The target is an MmcQ/YjbR family DNA-binding protein from an unclassified Phenylobacterium, possibly just one domain of it. The site lay mostly on its strands and adjoining loops, with a helix also contributing. The binder was a nanobody, numbered here sequentially along its chain. All structures and outcomes were computed, so experiments might tell a different story.

Target sequence: MTEAEFRALCLSFPDAVEGFNMGSTYFKANGKDLARLLGGGRAYFTGVPVEEVEMLVEAEPGTYWADNHYKNARCVVAQLEPLSAEVARGFLERRFRQVAKKAVLKAWEG

Starting nanobody: QVQLVESGGGLVQAGGSLRLSCAASGYTFSTSEYGWYRQAPGKERELVAGIASDDSFAYYADSVKGRFTISRDNAKNTVYLQMNSLKPEDTAVYYCAAYPGADGTPDYWGQGTQVTVSS

## Variant 1: A58T

Basically, A58T left predicted binding where it was. In the binder's CDR2, Ala58 grazed the target's Tyr70. Threonine also brushed His69 and Lys71 but formed nothing substantial, and the starting design remained the running best.

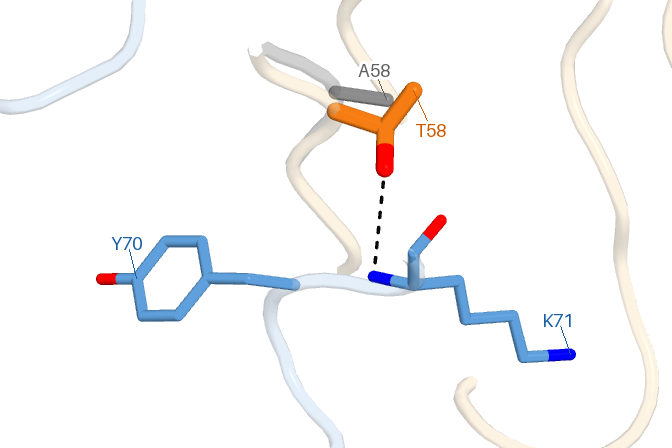
A58T near target Tyr70 and Lys71, with the old side chain gray, the new one orange and target residues blue. Here and below, any dashes link polar atoms that lie close in one sampled model; the discussion ignores those that don't recur across predictions.

## Variant 2: D55G

Given D55G, the model expected diminished binding, so aspartate stayed. Neither residue at this CDR2 position made lasting contact with the target. Glycine may have loosened the loop, but the contacts offered no explanation.

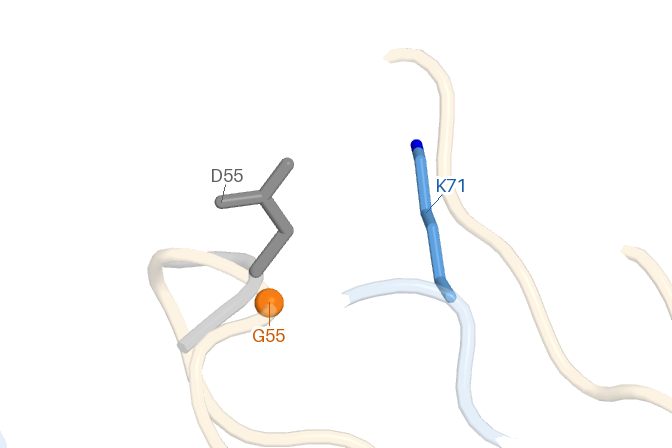
D55G with target Lys71.

## Variant 3: G50S+S53G+S56I

When G50S+S53G+S56I was applied to CDR2, predicted binding fell sharply, and the set was dropped. Binder Gly50 and Ser53 had lightly touched target Met22 and Gly31, respectively, while Ser56 made backbone hydrogen bonds with target Tyr44 and Thr46. The variant could not be placed reliably, and no single swap could be blamed.

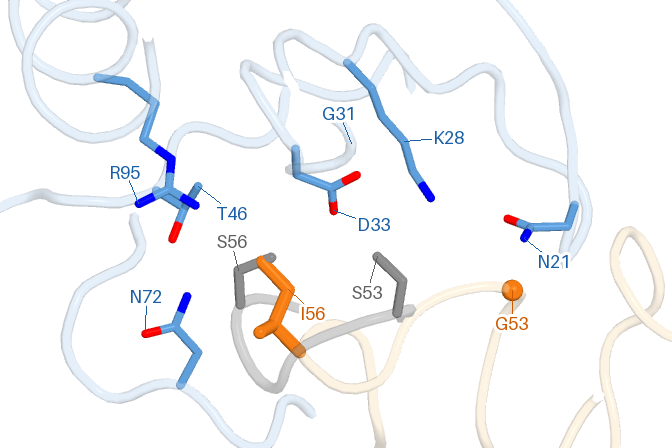
S56I and S53G amid target residues including Gly31, Thr46 and Arg95.

## Variant 4: F57M

The F57M variant was predicted to bind far more weakly than the running best. Phe57, in CDR2, had rested against the target's Met22, Arg36 and Tyr44. Methionine is hydrophobic but flexible, with no flat face, and it yielded no dependable pose.

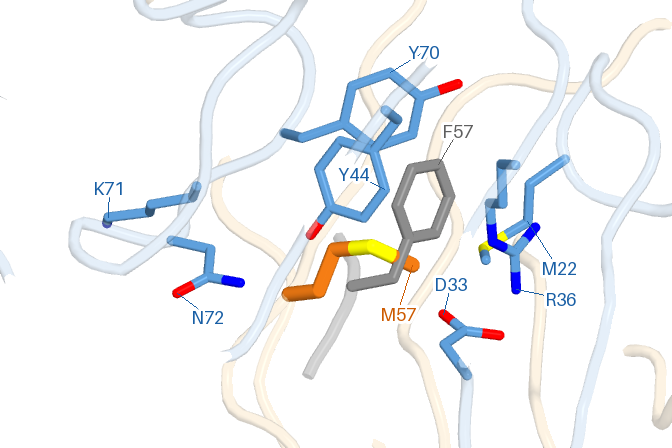
F57M beside target Met22, Arg36 and Tyr44.

## Variant 5: F57E

With F57E, the binder was expected to bind much less tightly. Glutamate might in principle pair with target Arg36, but no convincing complex emerged. Losing the ring's packing, and putting a charge near target Asp33, were plausible causes.

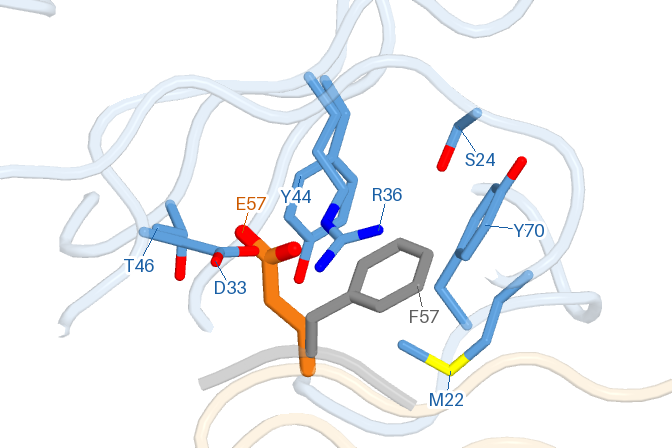
F57E laid onto the earlier design's pose, near target Met22, Asp33, Arg36 and Tyr44.

## Variant 6: Y99I

Were Y99I adopted, the target would be held far more weakly, according to the model. Tyr99, in CDR3, had lain against target Asn21 and Met22. Isoleucine left the pose uncertain, perhaps because a short, branched side chain could not cover the same surface.

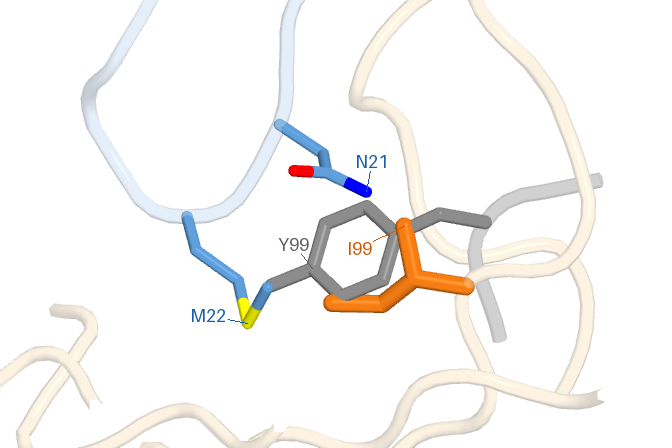
Y99I with target Asn21 and Met22.

## Variant 7: A102G

Basically, A102G moved predicted binding nowhere, and alanine stayed. This CDR3 residue hydrogen-bonded to target Phe20, backbone to backbone. Glycine kept that bond, suggesting that the methyl group mattered little.

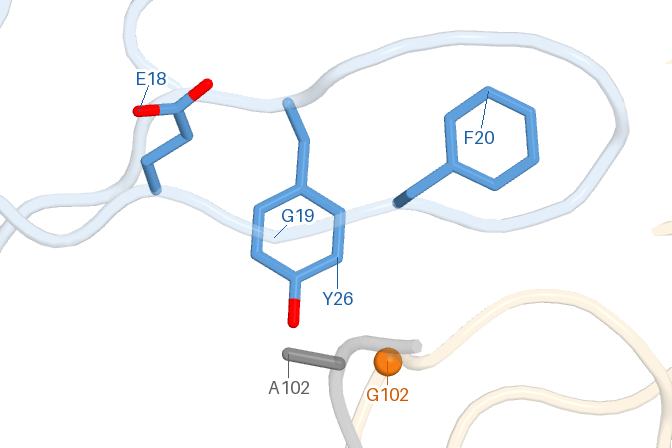
A102G alongside target Glu18, Gly19, Phe20 and Tyr26.

## Variant 8: F57L

Given F57L, the model expected greatly diminished binding and found no trustworthy pose. Hydrophobicity alone apparently could not replace Phe57 against target Met22, Arg36 and Tyr44. Taken with the methionine and glutamate results, this pointed to a need for the broad aromatic ring.

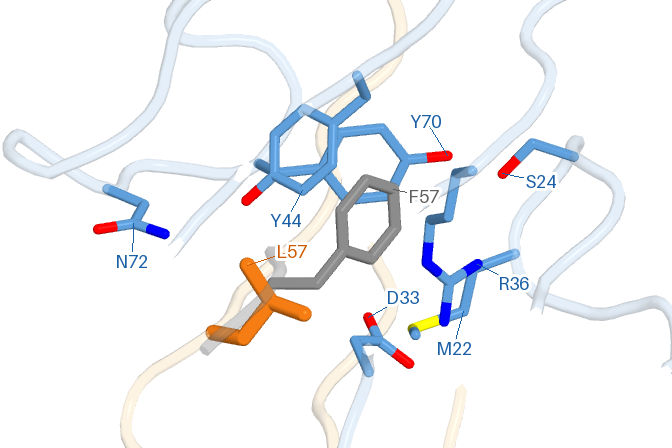
F57L near target Met22, Arg36 and Tyr44.

## Variant 9: E33D+A58I+T105E

When E33D+A58I+T105E was applied, predicted binding went up, making this the running best. In CDR1, the binder's Asp33 did everything Glu33 had done: it formed salt bridges with target Lys28 and Arg36, hydrogen-bonded to Asn21 and lay against Met22. It also remained near the like charge of the target's own Asp33.

Binder Ile58 skimmed target Tyr44, His69, Tyr70 and Lys71, while position 105 in CDR3 made no stable contact before or after. A shorter, less mobile acid or the added bulk at 58 might have helped, but the swaps were not separated.

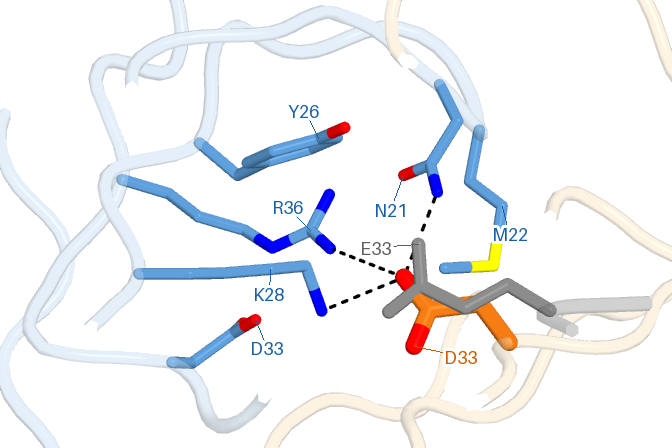
E33D among target Asn21, Met22, Lys28, Asp33 and Arg36.

## Variant 10: A102P

The A102P variant was predicted to bind about as strongly as the running best and was not kept. The backbone bond to target Phe20 survived. Since proline has no amide hydrogen, the binder presumably contributed its carbonyl.

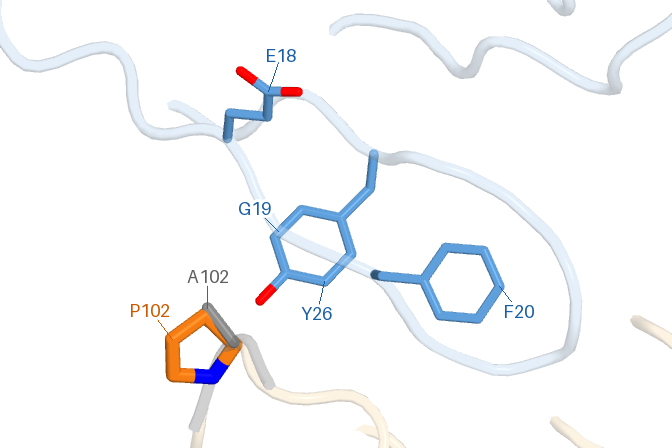
A102P beside target Gly19 and Phe20.

## Variant 11: P100V

With P100V, the binder was expected to bind more tightly, and this became the running best. Neither proline nor valine consistently touched the target, so the contacts left the gain unexplained. Valine may have let CDR3 settle more comfortably between binder Tyr99 and Ala102.

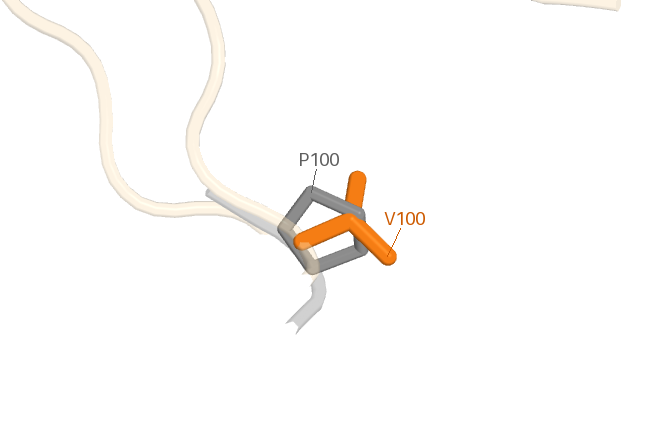
P100V, with no target residue close enough to be drawn.

## Variant 12: F57S+G101R+G104S

Were F57S+G101R+G104S adopted, the modelled hold on the target would be much weaker, so the set was discarded. Binder Ser57 hydrogen-bonded to target Asp33 and still met Tyr44, but lost the packing with Met22 and Arg36. In CDR3, Arg101 lost glycine's faint contact with target Tyr26. Ser104 leaned on target Phe20 in place of glycine's backbone bond, and Ala102's bond to Phe20 vanished too.

A new salt bridge from binder Lys65 to target Asp67 evidently did not compensate. Removing Phe57 might have been enough to explain the drop, though the CDR3 swaps could have contributed.

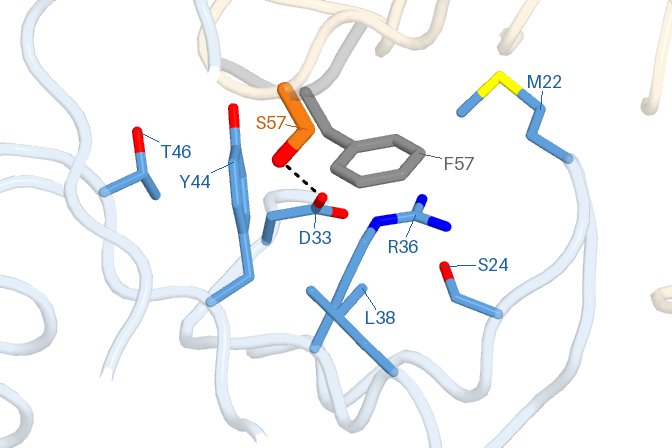
F57S with target Met22, Asp33, Arg36 and Tyr44.

## Variant 13: Y34E+A52S

Basically, Y34E+A52S pushed predicted binding upward, and both swaps entered the running best. Before and after, position 34 in CDR1 only grazed target Met22, and position 52 in CDR2 grazed target Met22 and Asp33. The visible change was elsewhere, where binder Ser56 gained a hydrogen bond to target Arg95. That suggested a small adjustment of the fit, attributable to neither swap alone.

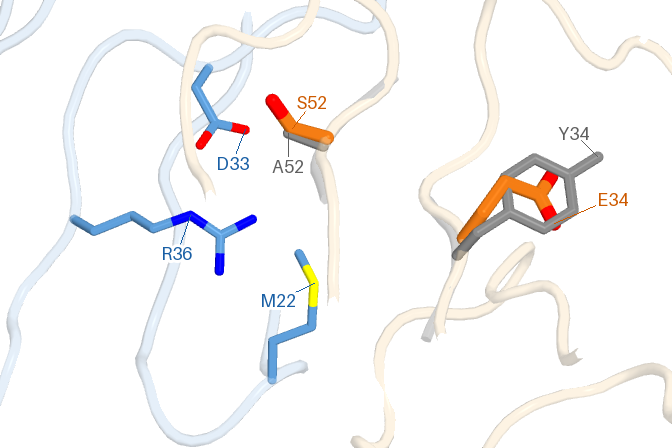
A52S and Y34E near target Met22, Asp33 and Arg36.

## Variant 14: D33Y

Given D33Y, the model expected severely diminished binding, so aspartate stayed. Tyrosine fitted against target Asn21, Met22, Lys28 and Asp33, and hydrogen-bonded to the last of these. However, it gave up the salt bridges to Lys28 and Arg36 and the hydrogen bond to Asn21. Pairing with those basic residues seemed to matter more than added packing or relief from the nearby like charge.

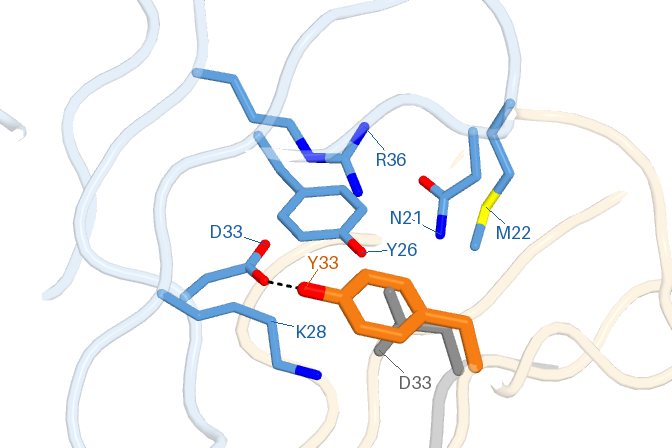
D33Y among target Asn21, Met22, Lys28, Asp33 and Arg36.

## Variant 15: D33Q+G50K+D103P

When D33Q+G50K+D103P was applied, predicted binding dropped steeply, with no credible pose, and none of the swaps was kept. Glutamine removed the charge facing target Lys28 and Arg36. Lysine added bulk where binder Gly50 had brushed target Met22, and proline constrained CDR3 where Asp103 had brushed target Phe20. Losing the acid fitted the D33Y result, but any of these could have hurt.

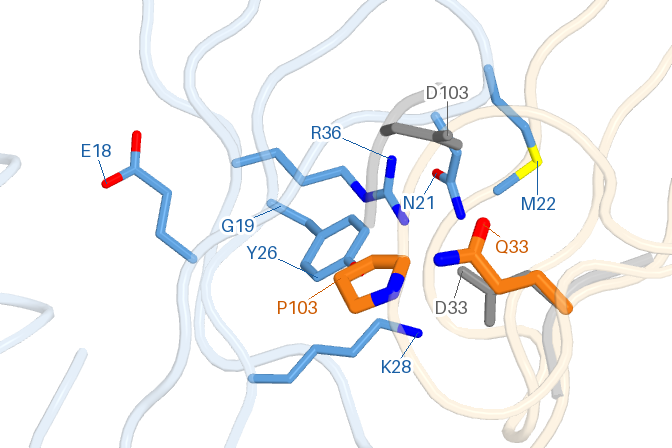
D33Q and D103P laid onto the earlier design's pose, with target residues including Gly19, Asn21, Lys28 and Arg36.

## Variant 16: I58T+D103Y

The I58T+D103Y variant was predicted to bind about as strongly as the running best, which stood. Binder Thr58 exchanged light contacts with target Tyr44 and Tyr70 for a hydrogen bond to the backbone of Lys71. Tyr103, like the aspartate, only skimmed target Phe20. Both positions seemed tolerant, although opposing effects could have cancelled.

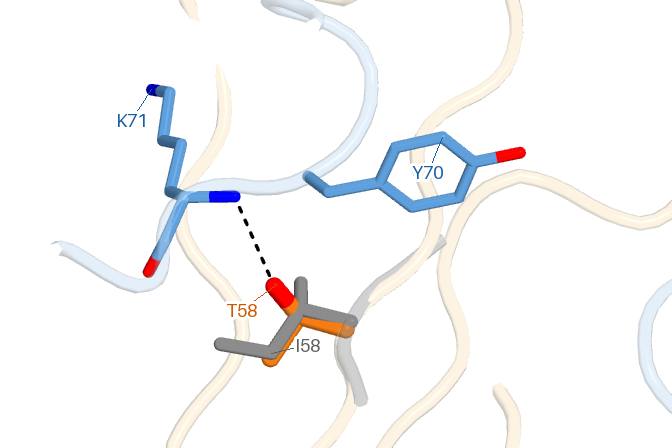
I58T beside target Tyr70 and Lys71.

## Variant 17: A102P+D103G

With A102P+D103G, the binder was expected to bind about as tightly, and the pair was not adopted. Binder Pro102 kept the backbone bond to target Phe20, which Gly103 still grazed. Binder Gly104 lost its bond to Phe20, and Ser56 its bond to target Arg95, suggesting that neither was indispensable.

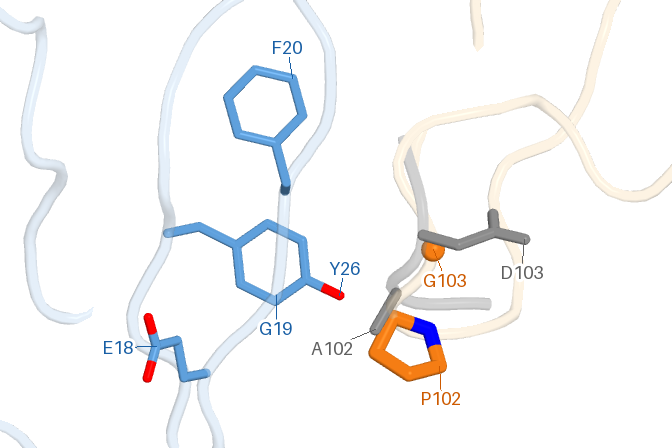
A102P and D103G alongside target Glu18, Gly19, Phe20 and Tyr26.

## What the target wants

The best design was variant 13, carrying E33D+Y34E+A52S+A58I+P100V+T105E. It was predicted to bind far better than the start, with a confidently modelled interface.

Final nanobody: QVQLVESGGGLVQAGGSLRLSCAASGYTFSTSDEGWYRQAPGKERELVAGISSDDSFIYYADSVKGRFTISRDNAKNTVYLQMNSLKPEDTAVYYCAAYVGADGEPDYWGQGTQVTVSS

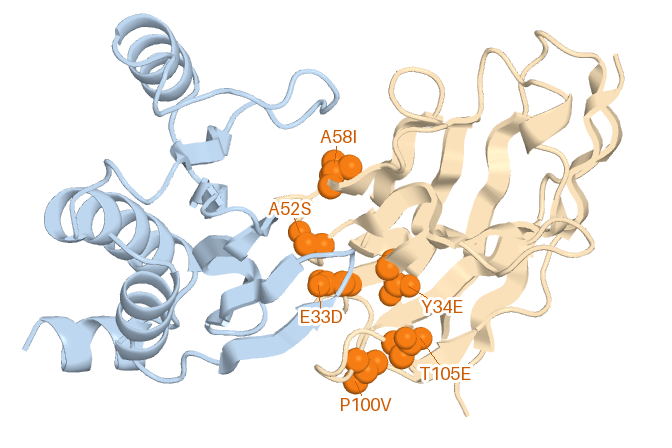
The final complex, with the target pale blue, the binder pale orange and side chains differing from the start as orange spheres.

The predictions favored an acid at binder position 33, facing target Lys28 and Arg36, with aromatic rings at 57 and 99. Phe57 lay against target Met22, Arg36 and Tyr44, and Tyr99 against Asn21 and Met22. Target Met22 thus sat at the center, also touched by the binder's framework Leu47.

Around this core, the favored design kept backbone hydrogen bonds from CDR3 to target Phe20 and from Ser56 to target Tyr44 and Thr46. At the edges, binder Ser53 bonded to the backbone of target Gly31 and Asp54 paired with Arg95, while framework Tyr60 and Lys65 met target Tyr70 and His69. Valine was preferred to proline at binder position 100, whereas 58, 102 and 103 appeared permissive. The predictions argued against removing the charge at 33, replacing either ring with a nonaromatic side chain, or putting glycine at 55.